Antibody Fv variants against the endoribonuclease YoeB

The target was YoeB, a bacterial endoribonuclease, with this sequence: MKVTFTRDGWADYTSWANERATLKRINRMIEEAVRDPAVGIGKPERLSHNLSGYWSRRITDEHRLVYRVRDEELVIVQARYHY

The starting antibody Fv paired a heavy chain (HC) with a light chain (LC): VH: EVQLVQSGAEVKKPGSSVKVSCKASGGIFSRLIFSWVRQAPGQGLEWMGVILLRLEGADYAQKFQGRVTITADESTSTAYMELSSLRSEDTAVYYCARGNGNYIFDALHYWGQGTLVTVSS VL: NFMLTQPHSVSESPGKTVTISCTRSSGSIGDNYVQWYQQRPGSAPTTVIYRNSKRPSGVPDRFSGSIDSSSNSASLTISGLKTEDEADYYCQSRETGSLEPVFGGGTKLTVL

In silico complex, binder last:
Amino acid sequence: MKVTFTRDGWADYTSWANERATLKRINRMIEEAVRDPAVGIGKPERLSHNLSGYWSRRITDEHRLVYRVRDEELVIVQARYHY
Amino acid sequence: EVQLVQSGAEVKKPGSSVKVSCKASGGIFSRLIFSWVRQAPGQGLEWMGVILLRLEGADYAQKFQGRVTITADESTSTAYMELSSLRSEDTAVYYCARGNGNYIFDALHYWGQGTLVTVSS
Amino acid sequence: NFMLTQPHSVSESPGKTVTISCTRSSGSIGDNYVQWYQQRPGSAPTTVIYRNSKRPSGVPDRFSGSIDSSSNSASLTISGLKTEDEADYYCQSRETGSLEPVFGGGTKLTVL
Repeated sequence: MKVTFTRDGWADYTSWANERATLKRINRMIEEAVRDPAVGIGKPERLSHNLSGYWSRRITDEHRLVYRVRDEELVIVQARYHY
Repeated sequence: EVQLVQSGAEVKKPGSSVKVSCKASGGIFSRLIFSWVRQAPGQGLEWMGVILLRLEGADYAQKFQGRVTITADESTSTAYMELSSLRSEDTAVYYCARGNGNYIFDALHYWGQGTLVTVSS
Repeated sequence: NFMLTQPHSVSESPGKTVTISCTRSSGSIGDNYVQWYQQRPGSAPTTVIYRNSKRPSGVPDRFSGSIDSSSNSASLTISGLKTEDEADYYCQSRETGSLEPVFGGGTKLTVL
């Protein structure tokens, strides 16, 4: 499955560049989600009815990896909480 | 300073529609997640739906599916809720509410002042 | 979906302590965070507890929240009751993955 980042998703992902442990966890989540969006660390959750194909995994209590599965593509839309 | 300022009270006839606005200040509008919650007189809180601006998506409570539309206008930093086919039981105070930033599943930390919609024949 | 059951009303004297319960009908109370909202008459709700036990800035430390897995419930505890605490209180949780906040029926707190 191809991995794509939205502009916001990429900004979130790269913002972890100096947080090695967190970045490794995110990379593992992406690798696992590519194999199966529903299986892996971070308690994968499918979002509600009108957001078809969207999933969330817990990076930490505050930060979530949010991705959409469509057309054999995993699209990373969020990877960091912003206030 | 975070504020959610809603449009004024409305009196509507059964079968018509209402569109309530919620102007947001504080924070970056495109990150925000807005819920709409109503409260009939003397009753509890009832969630209607949510819009998640970064995801460009909305979700609705099943009770309102087909009658409610939640939208936003980034140029004016305003969220909207439109409820159609109004009935007398839709008489309620309508609130917009949001959490912090783009935190999905957050508490509703900030609430608008509420908009009374009265549906009478 | 599940339901959150709260007592319809509670009352207590100024200076005393009250606990408002919130019992979840199905699924585990511990699987998703519980929030508590205060609503004074004529006003919009405000958050007094989020993530089971955290207080927003400006909420006094006499407000506390807890969960209990054995009774499948959450509790809001208000110590040192003041007349200004007289309000309706709503608990809120969700199903895993759902964007829908589910509210309890509300509890009217009277401070006599």

The site spanned helical Asp8 and Asp12, strand residues including Val66 and Gln78, and loops at Glu45–Leu51, Asp61–Glu62 and Arg80–Tyr83. Binder residues are marked HC or LC, and unmarked residues belong to YoeB. Numbering is sequential along each chain. All structures and effects on binding were computed, not measured.

1. When HC p.Arg54Asn was introduced into the starting design, predicted binding weakened. In CDR-H2, HC Arg54 had formed salt bridges with Asp8 and Asp12 and rested against Gln78. The shorter, neutral asparagine only hydrogen-bonded to Gln78, suggesting that this acidic patch needed a long, positively charged partner.

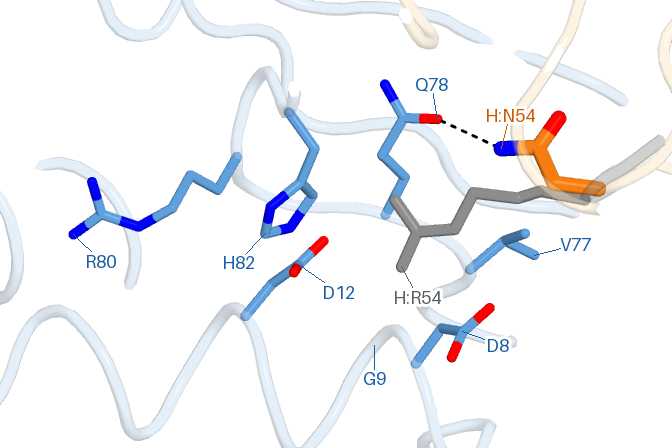
HC p.Arg54Asn is shown with the old side chain gray, the new one orange, and target residues including Asp8, Asp12 and Gln78 blue. Each close-up shows one of several predicted models, with close polar atoms joined by dashes; the text goes by what most predictions agree on, which may be fewer bonds.

2. The HC p.Gly101Val variant was predicted to be severely impaired in binding. This CDR-H3 glycine had only grazed His82 and Tyr83, and with valine the complex could not be modelled reliably. The loop may have needed glycine's small size or backbone freedom.

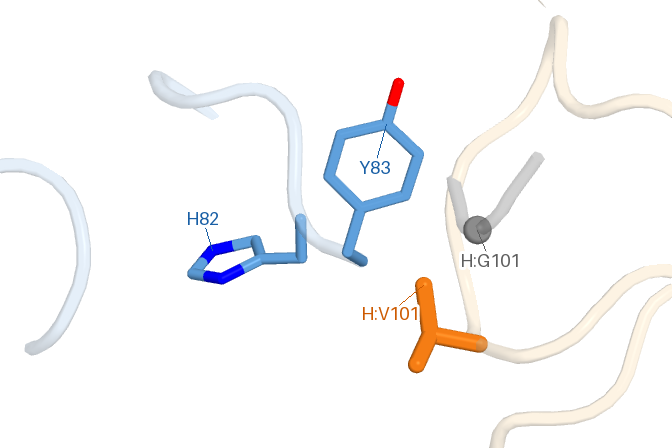
HC p.Gly101Val is shown with His82 and Tyr83.

3. For HC p.Asn102Tyr, binding was expected to fall. The CDR-H3 asparagine had nestled against Gln78, Tyr81 and His82, hydrogen-bonding to Gln78 and the backbones of Arg80 and His82. Tyrosine merely brushed Gln78 and His82, probably because its ring could not reproduce the compact amide's bonding geometry.

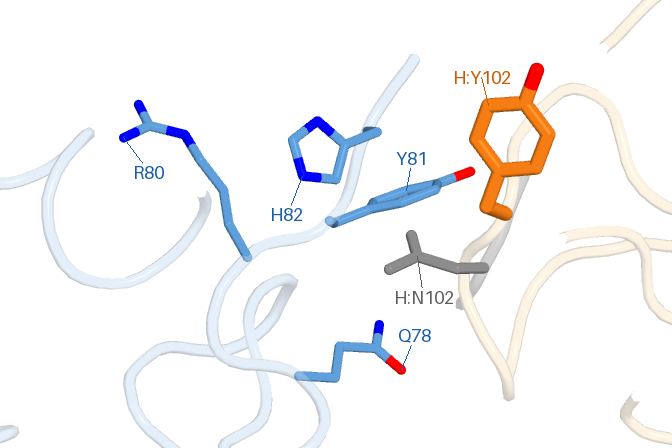
HC p.Asn102Tyr is shown with Gln78, Arg80, Tyr81 and His82.

4. HC p.Arg54Trp strongly disfavored modelled binding. No dependable pose emerged, so the new contacts were unknown, but an uncharged indole could not have replaced arginine's salt bridges to Asp8 and Asp12. The starting design remained the current lead.

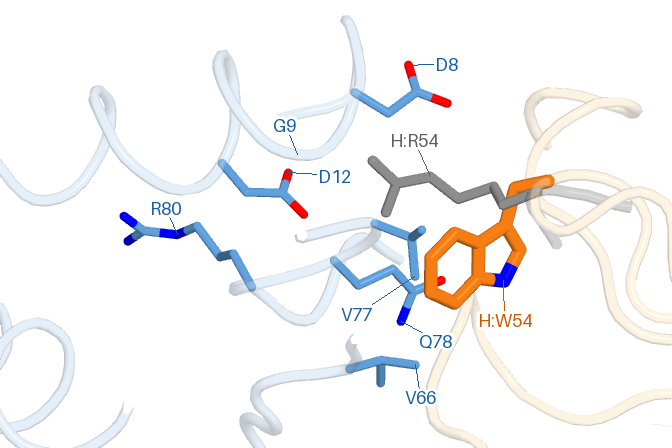
HC p.Arg54Trp is overlaid on the earlier design's pose, with Asp8, Asp12 and Gln78.

5. When HC p.Ile104Thr + LC p.Thr96Ile was introduced, predicted binding improved, and this variant became the current lead. The smaller, more polar HC Thr104 leaned on Leu47, whereas isoleucine had met Val66. In CDR-L3, LC Ile96 lay against Glu45 as threonine had, and nearby LC Leu99 gained a backbone hydrogen bond with Leu47. The round did not separate the replacements' contributions.

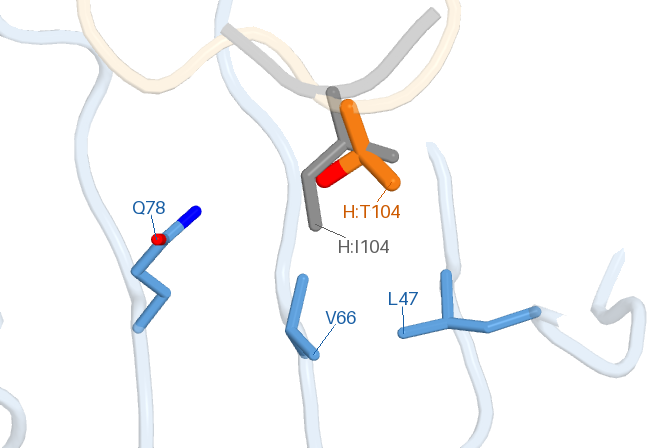
HC p.Ile104Thr is shown with Leu47, Val66 and Gln78.

6. In predicted binding, the LC p.Ser98Val variant was greatly impaired. The CDR-L3 serine had skimmed Arg46 and Leu47, and valine skimmed only Leu47, which hardly explained the drop. Elsewhere, Glu45 lost its salt bridge with LC Arg94 and its packing with HC Phe105, so the branched side chain may have disturbed the loop.

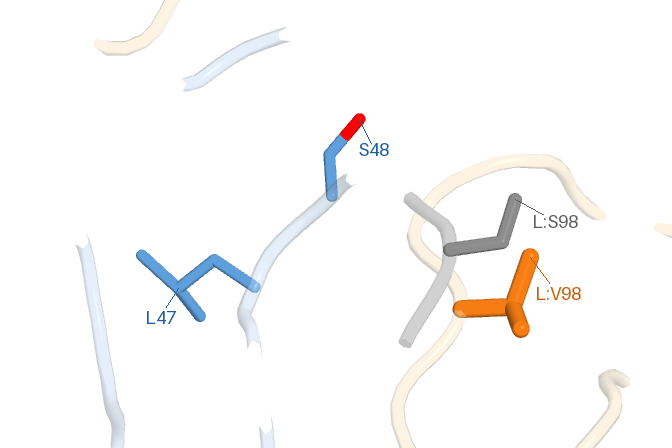
LC p.Ser98Val is shown with Leu47 and Ser48.

7. For HC p.Asn102Glu, binding was expected to fall sharply. Glutamate kept the backbone hydrogen bond and packing with His82 but gave up asparagine's contacts with Gln78, Arg80 and Tyr81. Like tyrosine, it was probably too long, and its carboxylate could not donate hydrogen bonds to backbone carbonyls.

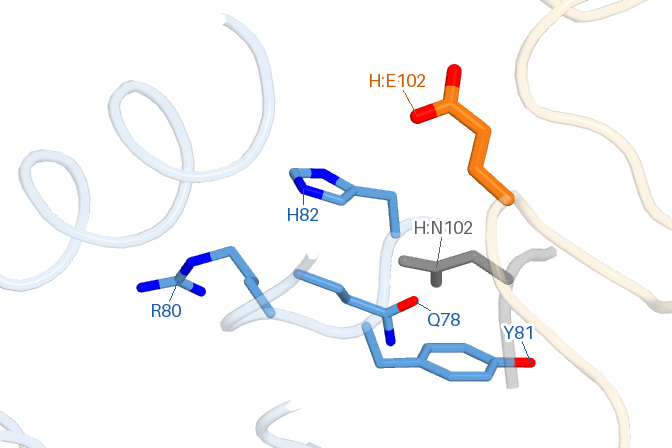
HC p.Asn102Glu is shown with Gln78, Arg80, Tyr81 and His82.

8. LC p.Gly97Ser, within CDR-L3, disfavored computed binding. Serine retained glycine's backbone hydrogen bond to Glu45, added another to the Arg46 backbone, and pressed against Arg46 and His49. These added contacts did not explain the decline, although the loop may have preferred a conformation easier for glycine.

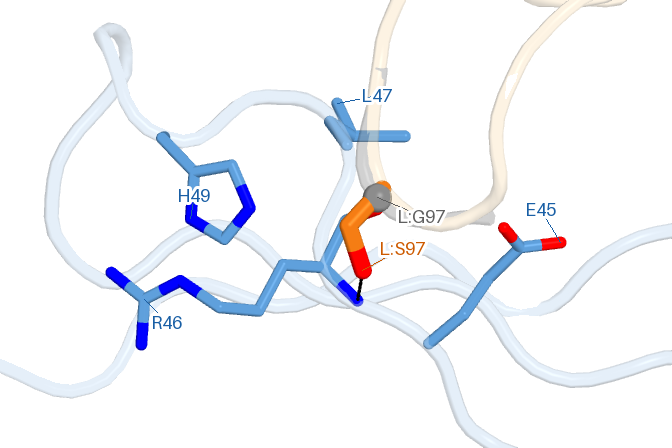
LC p.Gly97Ser is shown with Glu45, Arg46 and His49.

9. When HC p.Asn100Arg + LC p.Ile96Thr entered the current lead, predicted binding improved, and both replacements were kept. In CDR-H3, HC Arg100 preserved asparagine's packing against Tyr81 and Tyr83 and hydrogen-bonded through its backbone to Tyr81. LC Thr96, the starting residue restored, still met Glu45. Arginine often lies favorably against aromatic rings, but its contribution was not isolated.

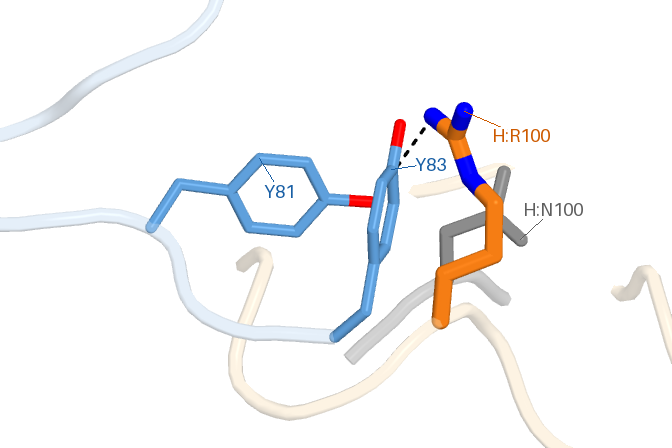
HC p.Asn100Arg is shown with Tyr81 and Tyr83.

10. The HC p.Tyr103Ala variant was improved in predicted binding and became the current lead. The CDR-H3 tyrosine had hydrogen-bonded to the Asp61 backbone and contacted Glu62 and Tyr81. Alanine kept only the Tyr81 contact, while LC Arg51 now bonded to the Asp61 backbone. Removing the ring perhaps let neighboring residues settle more comfortably.

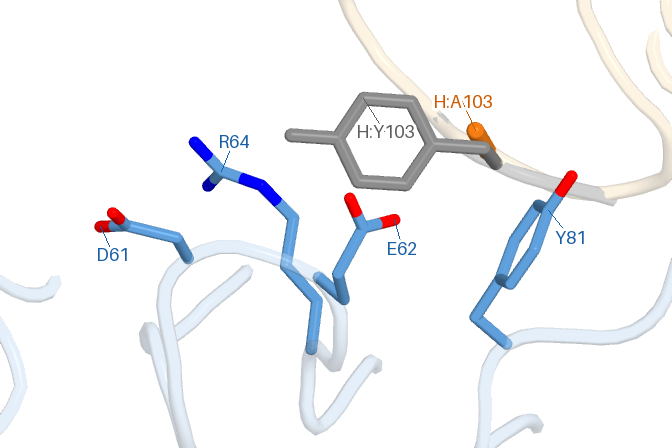
HC p.Tyr103Ala is shown with Asp61, Glu62, Arg64 and Tyr81.

11. For LC p.Arg51Asn + LC p.Ser98Phe, binding was expected to fall. In CDR-L2, asparagine made no lasting contact, forfeiting arginine's salt bridge with Glu62 and hydrogen bond to Asp61. Phenylalanine traded serine's faint contacts for packing against His49. Losing the charge pair plausibly hurt, though either replacement could have been responsible.

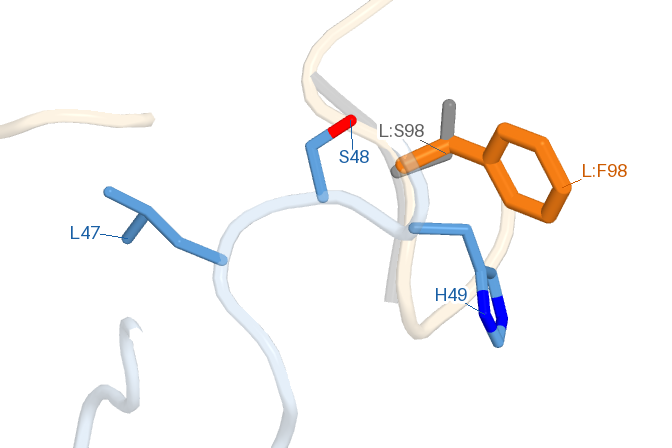
LC p.Ser98Phe is shown with Leu47, Ser48 and His49.

12. LC p.Ser98Trp disfavored modelled binding. Where serine had lightly touched Arg46, Leu47 and Ser48, tryptophan rested on His49. As in the previous round, LC Leu99 lost its backbone hydrogen bond with Leu47, suggesting that an aromatic ring here shifted CDR-L3 against the target loop.

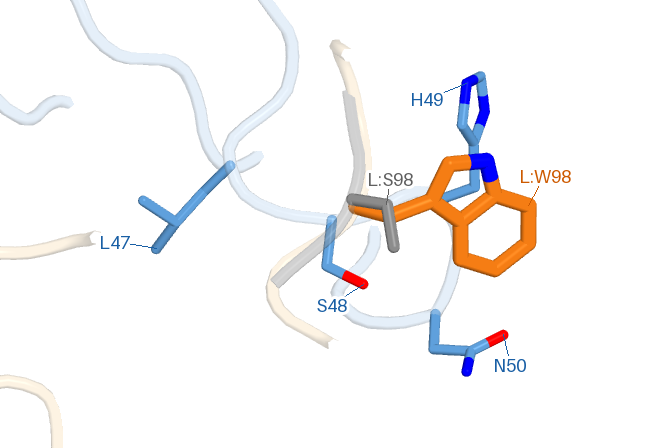
LC p.Ser98Trp is shown with Leu47, Ser48, His49 and Asn50.

13. When HC p.Arg100Phe + LC p.Asp31Trp was introduced, predicted binding weakened. Phenylalanine lay against Tyr83, whereas arginine had lain against Tyr81, and nearby HC Asn102 lost its side-chain hydrogen bond and packing with Gln78. In CDR-L1, tryptophan only grazed Arg58, as aspartate had. Neither replacement could be blamed alone.

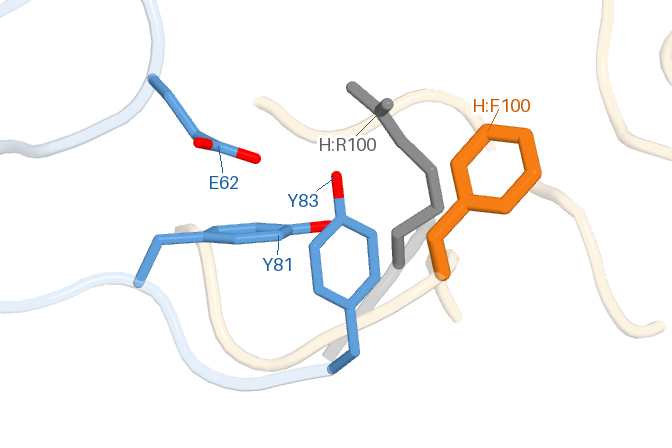
HC p.Arg100Phe is shown with Glu62, Tyr81 and Tyr83.

14. In computed binding, the HC p.Leu53Pro + HC p.Thr104Ile variant was essentially unchanged, so the current lead stayed. HC position 53, in CDR-H2, had no stable target contact with either residue. Isoleucine, like threonine, sat loosely by Arg64, Val66 and Gln78. A new hydrogen bond from LC Tyr33 to Asp61 may have offset the lost salt bridge between HC Arg54 and Asp12.

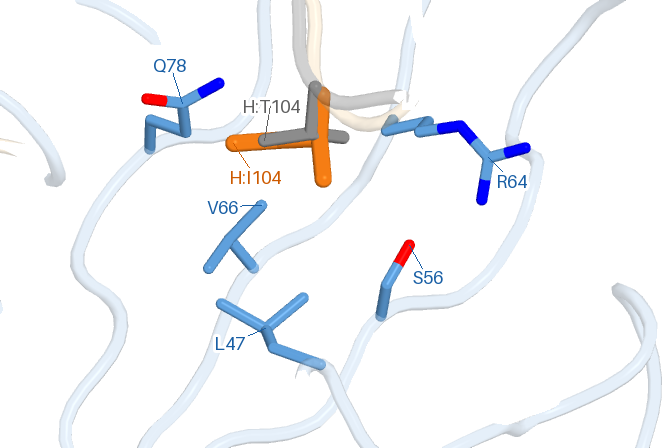
HC p.Thr104Ile is shown with Leu47, Arg64, Val66 and Gln78.

15. For HC p.Arg54Trp + LC p.Ser98Gly, binding was expected to fall steeply. Tryptophan settled against Val66, Val77 and Gln78, losing the salt bridges to Asp8 and Asp12, which HC Arg31 took over without rescuing the variant. Glycine kept serine's glancing contacts. Given round 4, tryptophan was the likelier cause.

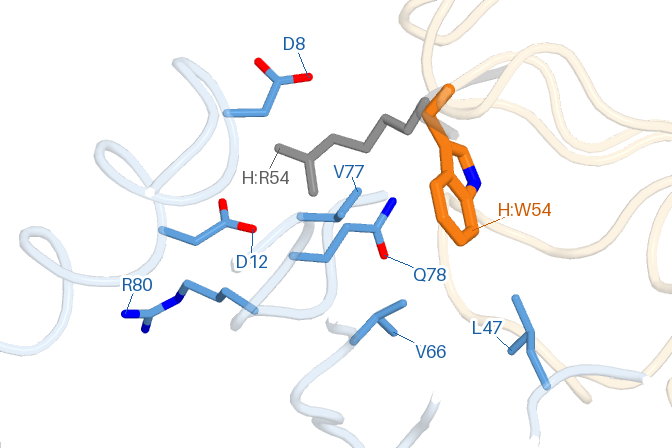
HC p.Arg54Trp is shown with Asp8, Asp12, Val66, Val77 and Gln78.

The best design came from round 10 and was predicted to bind far better than the start. It carried HC p.Asn100Arg + HC p.Tyr103Ala + HC p.Ile104Thr: VH: EVQLVQSGAEVKKPGSSVKVSCKASGGIFSRLIFSWVRQAPGQGLEWMGVILLRLEGADYAQKFQGRVTITADESTSTAYMELSSLRSEDTAVYYCARGRGNATFDALHYWGQGTLVTVSS VL: NFMLTQPHSVSESPGKTVTISCTRSSGSIGDNYVQWYQQRPGSAPTTVIYRNSKRPSGVPDRFSGSIDSSSNSASLTISGLKTEDEADYYCQSRETGSLEPVFGGGTKLTVL

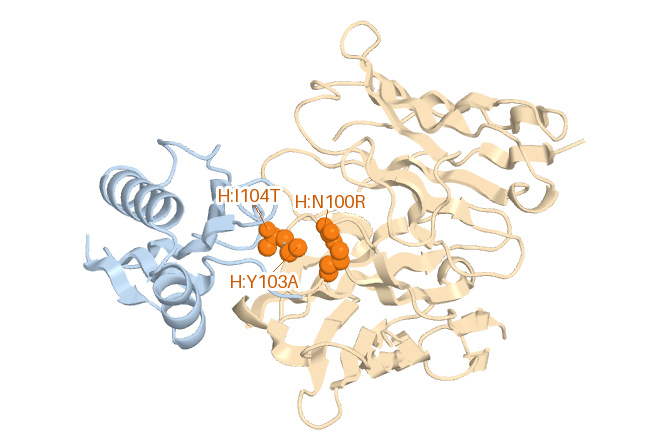
The final complex shows YoeB in pale blue and the binder in pale orange, with side chains differing from the start as orange spheres.

Against YoeB, the predictions favored a long cation, HC Arg54, facing Asp8 and Asp12, and a compact amide, HC Asn102, linking Gln78 to the Arg80–His82 backbone. Beside Tyr81 they preferred small HC Ala103 to tyrosine. HC Arg100 against Tyr81 and LC Arg51 against Glu62 were supported only by paired replacements, and the case for HC Thr104 was weaker still. Hydrophobic HC Leu55, HC Phe105 and LC Leu99 supplied packing but were never varied. The predictions argued against replacing HC Gly101 or LC Gly97, enlarging LC Ser98 or HC Asn102, and exchanging the charge of HC Arg54 for a neutral side chain, whether polar or aromatic.